# Reading a minibinder interface, edit by edit

The target, a bacterial DUF86 domain-containing protein: MIDDIIINKSETIKRCIKRINEEYEDNPENLNEYRRQDSIILNIQRLCEACIDIATHIIRKKKLGVPQSSKDSFQILEDNKIIPKELSERLQGMVGFRNVAVHDYQTLNLSIVEKVVEDYIYDGIKLCKEIIKDQKEFKNL

The starting binder, 70 residues long: DLERLRAAAEAGLRQSYQQLLAFGMRLEDIRDIIRRAAHKEFERAGVEPDEIERRVERVEERAEEERRRQ

This is the structural model for those sequences.
Amino acid sequence: MIDDIIINKSETIKRCIKRINEEYEDNPENLNEYRRQDSIILNIQRLCEACIDIATHIIRKKKLGVPQSSKDSFQILEDNKIIPKELSERLQGMVGFRNVAVHDYQTLNLSIVEKVVEDYIYDGIKLCKEIIKDQKEFKNL
Amino acid sequence: DLERLRAAAEAGLRQSYQQLLAFGMRLEDIRDIIRRAAHKEFERAGVEPDEIERRVERVEERAEEERRRQ
Repeated sequence: MIDDIIINKSETIKRCIKRINEEYEDNPENLNEYRRQDSIILNIQRLCEACIDIATHIIRKKKLGVPQSSKDSFQILEDNKIIPKELSERLQGMVGFRNVAVHDYQTLNLSIVEKVVEDYIYDGIKLCKEIIKDQKEFKNL
Repeated sequence: DLERLRAAAEAGLRQSYQQLLAFGMRLEDIRDIIRRAAHKEFERAGVEPDEIERRVERVEERAEEERRRQ
């Protein structure tokens, strides 16, 4: 049985992706409109938080230690074979993007946002799939 | 004025390369992002179209050298 926290955070990730796609409309020029840009960045942040919350929840549930940072949460999942290395690296990269949005280097943020929107946000779905798979295996042991 | 813009573009691009490394992004993604941004920045700084690619390559080379030293 998949617990309610994982279900709720998975739905949050899906809603964030839907909202990002509605604002982006597969057109990088839409990143130049401040209203759309703000909505996209906010939803990327919410998606990242939901991914971190899932990781932290599993670490606590399986008693895998105490994460020292948001990135460390994904590293712990990787070290315990719950998610593959490539997914862990990409999730850690996306969380790193959230931190740069706060300290903003104006010229390059839109190129980073473009890559995150087109590619990295879907790693949130992959995380959900790996966690659901792991929950089935854990329950069967 | 133009030289100041070009120097600022190069410095910003190298700084962004280091920030993307700190994110943990894959090197191929970093190169893609930096290359696209560099084309935009050098064009804005008035670099001639036939020179932009050469400057982008130099930015990439300098950023990779700095990475290896770390």

The target site is mostly helical. Gly93, Gly96, Phe97, Val100, Ile112 and Tyr120 offer surface for packing, Asn109 and Ser111 offer hydrogen bonds, and Glu89, Arg90, Glu114, Lys115, Glu118 and Asp119 supply charge.

Every structure here is computed, and every verdict on binding comes from those models rather than from measurement. Each candidate edits the incumbent, the best binder so far. The first incumbent is the starting design, which the model cannot place reliably on the target.

## Candidate 1

Leu20→Tyr/Arg26→Tyr puts aromatic rings in the binder's first helix and the following loop, where no contacts can be assigned. Will the target be bound less tightly?

Prediction: No, about equally tightly. Placement remains uncertain, and the incumbent stays.

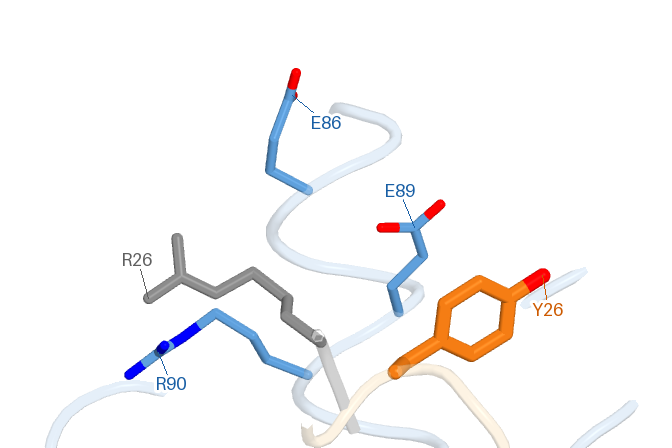
Arg26→Tyr with target Glu86, Glu89 and Arg90; old side chains are gray, new ones orange and target residues blue. Each close-up shows one of several predicted models, with close polar atoms joined by dashes; only those that persist from model to model count as bonds in the text.

## Candidate 2

Ala37→Leu/Glu41→Leu alters two second-helix residues with no known partners. Could it give the binder a tighter hold?

Prediction: No, the hold stays similar. The added hydrophobic surface yields no settled interface, and is not kept.

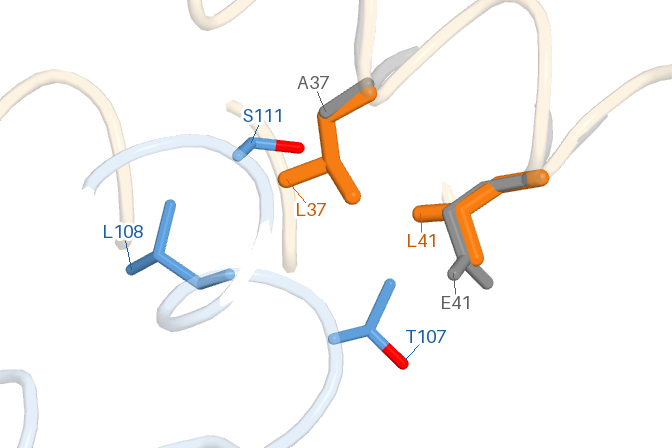
Ala37→Leu/Glu41→Leu with target Thr107, Leu108 and Ser111.

## Candidate 3

Gly24→Tyr/Ala37→Leu enlarges a loop residue and a second-helix residue, neither with assigned contacts. Is this an improvement in binding?

Prediction: No, a regression, still without a dependable placement. Leu37 also appears in the neutral candidate 2, so suspicion falls on losing glycine, which can adopt turns difficult for other residues.

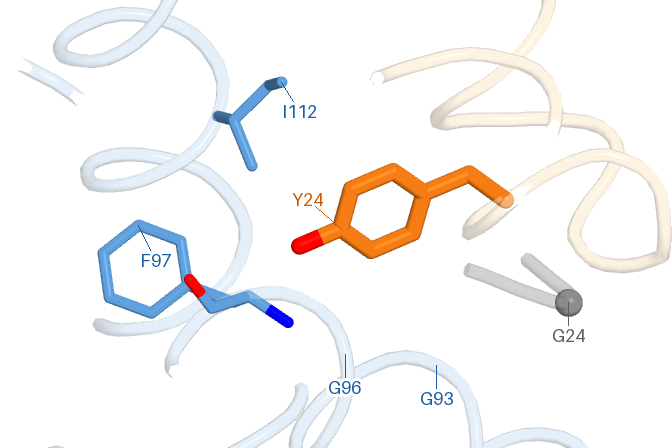
Gly24→Tyr with target Gly93, Gly96, Phe97 and Ile112.

## Candidate 4

Ser16→Trp/Asp32→Asn adds bulk to the first helix and removes a charge from the second, at positions with unknown partners. Is it deleterious to binding?

Prediction: Yes, deleterious. With the complex unresolved, no contact explains why.

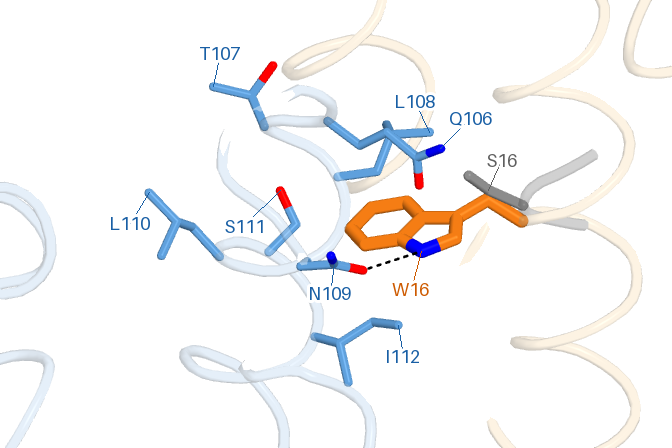
Ser16→Trp with target residues Gln106 through Ile112.

## Candidate 5

Gln15→Ile/Asp29→Trp/Asp32→Glu makes two polar positions hydrophobic and lengthens an acid; none has established contacts. Before we order it, does it hurt binding?

Prediction: Yes, binding suffers. The model still cannot seat the binder, and no single edit can be blamed.

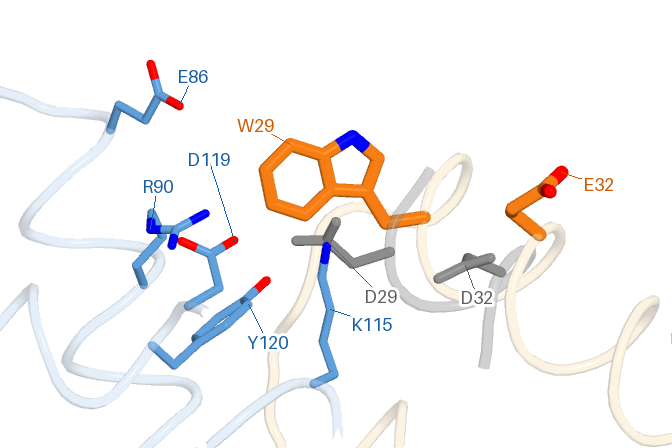
Asp29→Trp/Asp32→Glu with target Glu86, Arg90, Lys115, Asp119 and Tyr120.

## Candidate 6

Arg26→Gln removes a positive charge from the loop, whose partners are unknown. Will the target be bound less tightly?

Prediction: No, about equally tightly. Placement stays uncertain, so this says little about what the position needs.

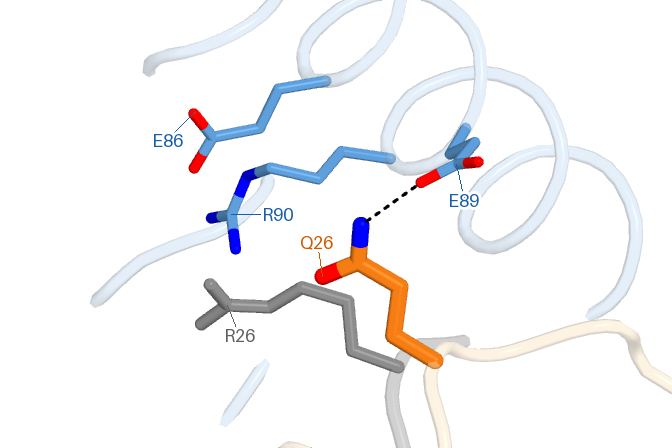
Arg26→Gln with target Glu86, Glu89 and Arg90.

## Candidate 7

Phe23→Leu/Arg26→Lys/Ile34→Asn changes the first helix, loop and second helix, all without assigned contacts. Could it tighten the hold?

Prediction: No, a looser hold, with no trustworthy placement. A polar residue replacing Ile34 might disturb the binder's own packing, but that edit is not isolated.

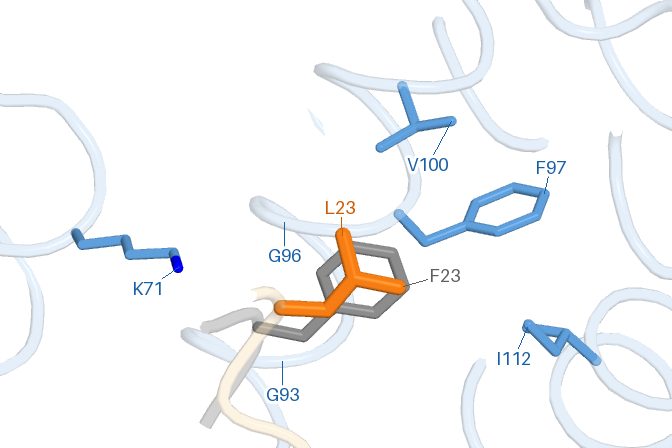
Phe23→Leu with target Lys71, Gly93, Gly96, Phe97, Val100 and Ile112.

## Candidate 8

Gln19→Ser/Leu20→Asn places short polar side chains at neighboring first-helix positions with unknown partners. Does this variant improve binding?

Prediction: No, a regression. There are no reliable contacts to interpret, though both new residues tend to support helices less well. The starting design remains the incumbent.

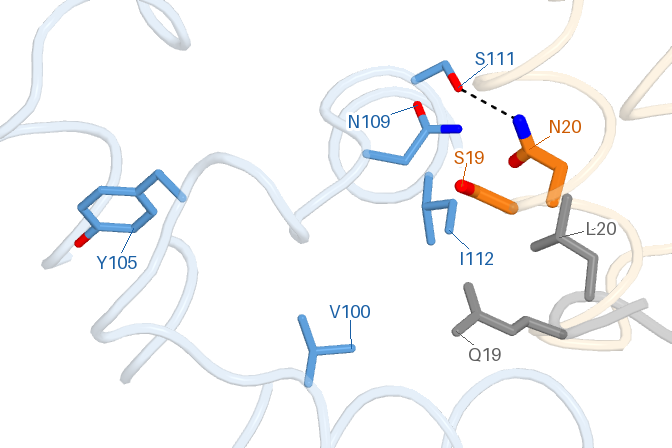
Gln19→Ser/Leu20→Asn with target Val100, Tyr105, Asn109, Ser111 and Ile112.

## Candidate 9

Leu20→Ala trims a first-helix side chain, with no known partner, to a methyl group. Is it deleterious to binding?

Prediction: No, it is strongly advantageous, and becomes the incumbent. The binder now has a defined placement, with Ala20 grazing target Ile112. So little contact for so large a gain suggests relief of crowding: leucine, tyrosine and asparagine may all be too large to let the helix approach.

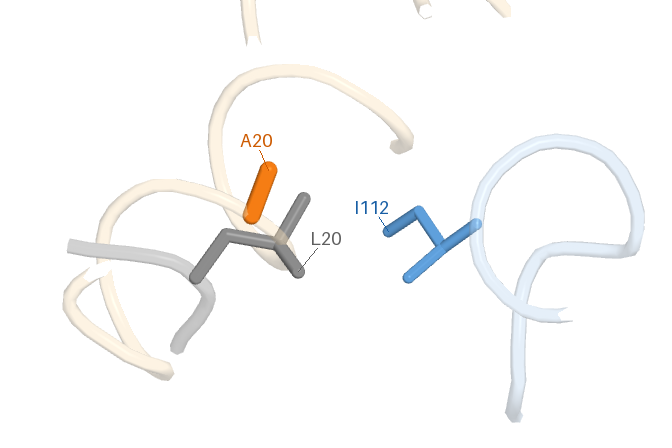
Leu20→Ala with target Ile112.

## Candidate 10

Consider Gln15→Asn/Arg26→Pro. Gln15, in the first helix, has no consistent partner; loop residue Arg26 lies against target Glu86, Glu89 and Arg90, forming a salt bridge with Glu89. Before we order it, does it hurt binding?

Prediction: No, it helps, and both edits carry forward. Asn15 brushes target Asn109, while Pro26 packs against Glu89 and Arg90 without the salt bridge. Proline may stiffen the loop usefully, though either edit could supply the gain.

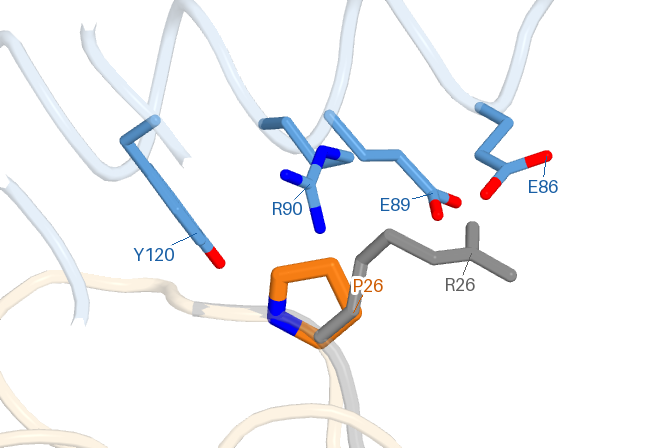
Arg26→Pro with target Glu86, Glu89, Arg90 and Tyr120.

## Candidate 11

Ser16→Ala/Phe23→Met changes the first helix. Ser16 rests on target Asn109 and hydrogen-bonds to Ser111. Phe23 covers target Gly96, Phe97, Val100, Leu108 and Ile112, with a backbone hydrogen bond to Lys71. Will the target be bound less tightly?

Prediction: No, more tightly, and both edits are kept. Ala16 only skims target Asn109 and Ile112. Met23 retains the old contacts except Leu108, which binder Gln19 also stops packing against. Lost contacts do not explain a gain; perhaps alanine steadies the helix, or flexible methionine fits the patch better.

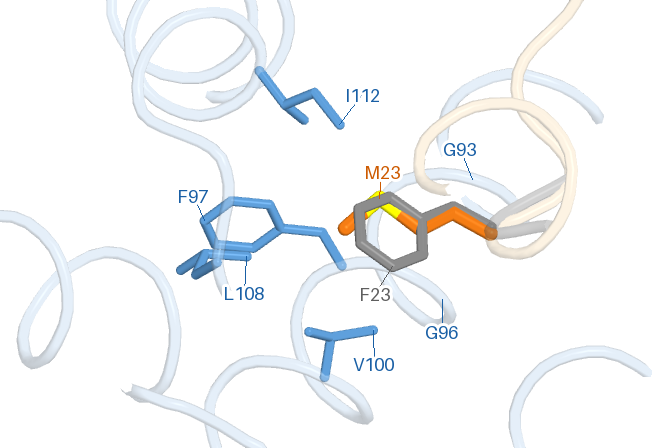
Phe23→Met with target Gly93, Gly96, Phe97, Val100, Leu108 and Ile112.

## Candidate 12

Gly12→His/Arg36→Lys/Asp50→Glu edits each of the three helices. Gly12 just reaches target Asn109. Arg36 forms salt bridges with target Glu114 and Glu118 but sits near the like-charged Lys115, and Asp50 has no regular contact. Could these edits tighten the hold?

Prediction: Yes, a tighter hold, and all three carry forward. His12 hydrogen-bonds to target Asn109 and Ser111, with a backbone bond to Asn109 as well. Lys36 only grazes Glu118, and Glu50 still has no steady partner. The new hydrogen bonds or reduced repulsion could contribute, but neither is tested alone.

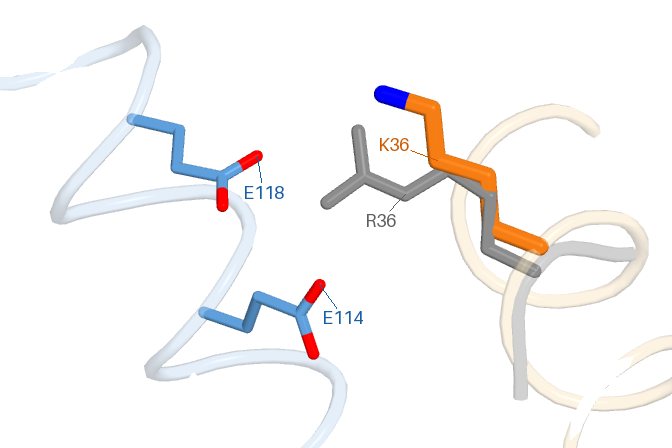
Arg36→Lys with target Glu114 and Glu118.

## Candidate 13

Met25→Phe replaces a loop residue that packs against target Ile112 and Tyr120. Is this an improvement in binding?

Prediction: No, a regression, so methionine stays. Phe25 keeps Tyr120 but trades Ile112 for target Gly93 and Met94. Binder Asp29 also loses its salt bridges to target Arg90 and Lys115, and its packing on Lys115. The rigid ring probably shifts the loop and the adjoining helix.

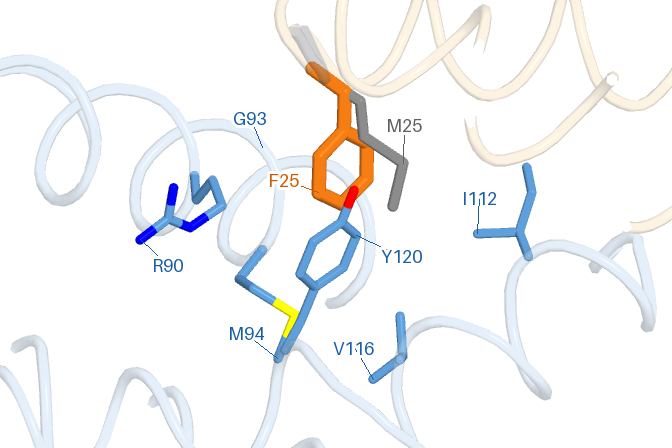
Met25→Phe with target Arg90, Gly93, Met94, Ile112, Val116 and Tyr120.

## Candidate 14

Now take Pro26→Ala/Asp29→Ser. Pro26 packs against target Glu89 and Arg90. Asp29, in the second helix, forms salt bridges with target Arg90 and Lys115, packs against Lys115 and Tyr120, and hydrogen-bonds to Tyr120, though it lies near the like-charged Asp119. Is the pair deleterious to binding?

Prediction: Yes, deleterious, and the incumbent stands. Ala26 has only a glancing contact with Tyr120. Ser29 keeps the Tyr120 interactions but loses both salt bridges. Escaping Asp119 apparently cannot repay the combined losses.

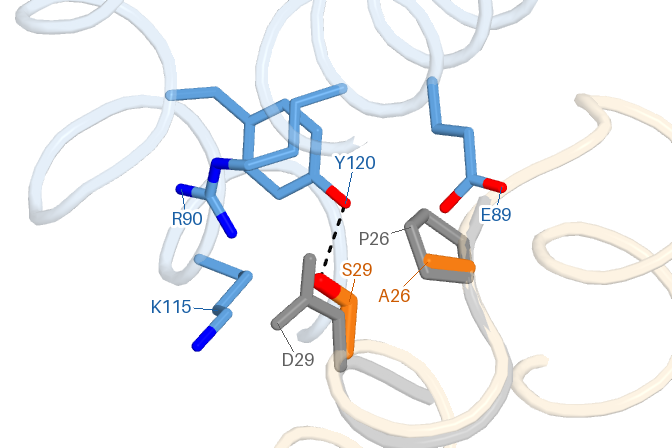
Pro26→Ala/Asp29→Ser with target Glu89, Arg90, Lys115 and Tyr120.

## Candidate 15

In Met23→His/Asp29→Arg/Lys40→Arg, the outgoing Met23 covers the target patch around Phe97, Asp29 pairs with target Arg90 and Lys115, and second-helix Lys40 forms a salt bridge with target Glu114. Before we order it, does it hurt binding?

Prediction: Yes, binding suffers severely, and the edits are dropped. The model can no longer place the binder reliably. Polar histidine on a nonpolar patch and arginine facing two positive charges are both plausible causes.

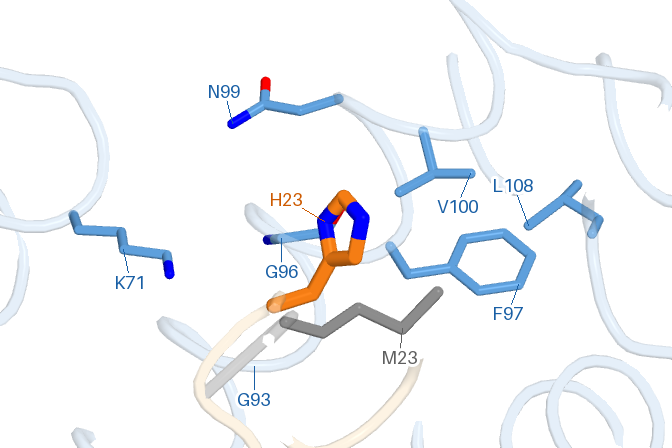
Met23→His, laid onto the earlier design's pose, with target Lys71, Gly96, Phe97, Val100 and Leu108.

## Candidate 16

Ala16→Glu/Ala20→Leu enlarges two first-helix residues. Ala16 lightly contacts target Asn109 and Ile112, and Ala20 packs against Ile112. Will the target be bound less tightly?

Prediction: Yes, far less tightly, and the incumbent stays. The defined placement disappears. This fits the crowding inferred for Leu20 in candidate 9, although a charged Glu16 close to Ile112 may also contribute.

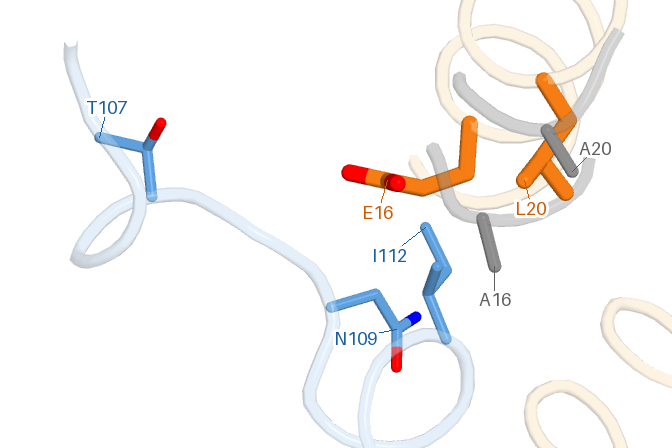
Ala16→Glu/Ala20→Leu with target Thr107, Asn109 and Ile112.

## The overall best

Candidate 12 is the best design, with a confidently modelled interface and much better predicted binding than the start. It carries Gly12→His/Gln15→Asn/Ser16→Ala/Leu20→Ala/Phe23→Met/Arg26→Pro/Arg36→Lys/Asp50→Glu.

Its sequence: DLERLRAAAEAHLRNAYQQALAMGMPLEDIRDIIRKAAHKEFERAGVEPEEIERRVERVEERAEEERRRQ

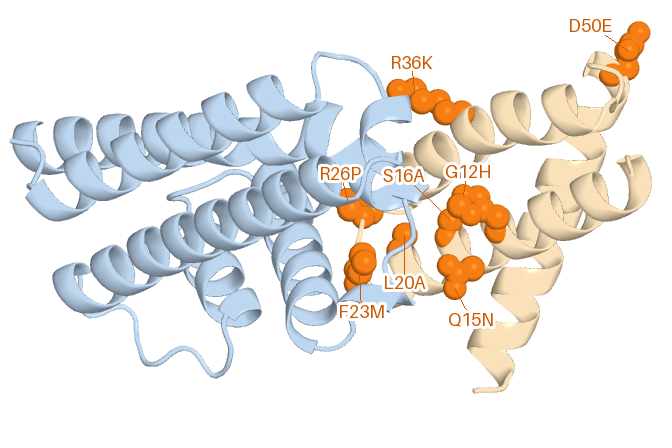
The whole final complex, with the target pale blue, the binder pale orange and side chains that differ from the start as orange spheres.

## What this target wants

The predictions favor a close nonpolar fit around target Ile112. Alanine at binder position 20 has the clearest support, and position 16 is also small in the best design. Flexible Met23 covers target Gly96, Phe97, Val100 and Ile112, while Met25 reaches Ile112 and Tyr120. Binder Pro26 rests on target Glu89 and Arg90, and binder Ile33 on target Ser111, Ile112 and Lys115.

Around that core, the models favor matched polar groups. Binder His12, Asn15 and Gln19 hydrogen-bond to the target stretch from Thr107 to Ser111, all three engaging Asn109. Acidic binder Asp29 pairs with target Arg90 and Lys115, Asp32 with Lys115, and basic Lys40 with target Glu114.

The predictions argue against bulk at binder position 20 and phenylalanine at 25. Less firmly, because these edits come in combinations, they also argue against large residues at 16, a polar residue at 23, and losing Pro26 or the negative charge at 29.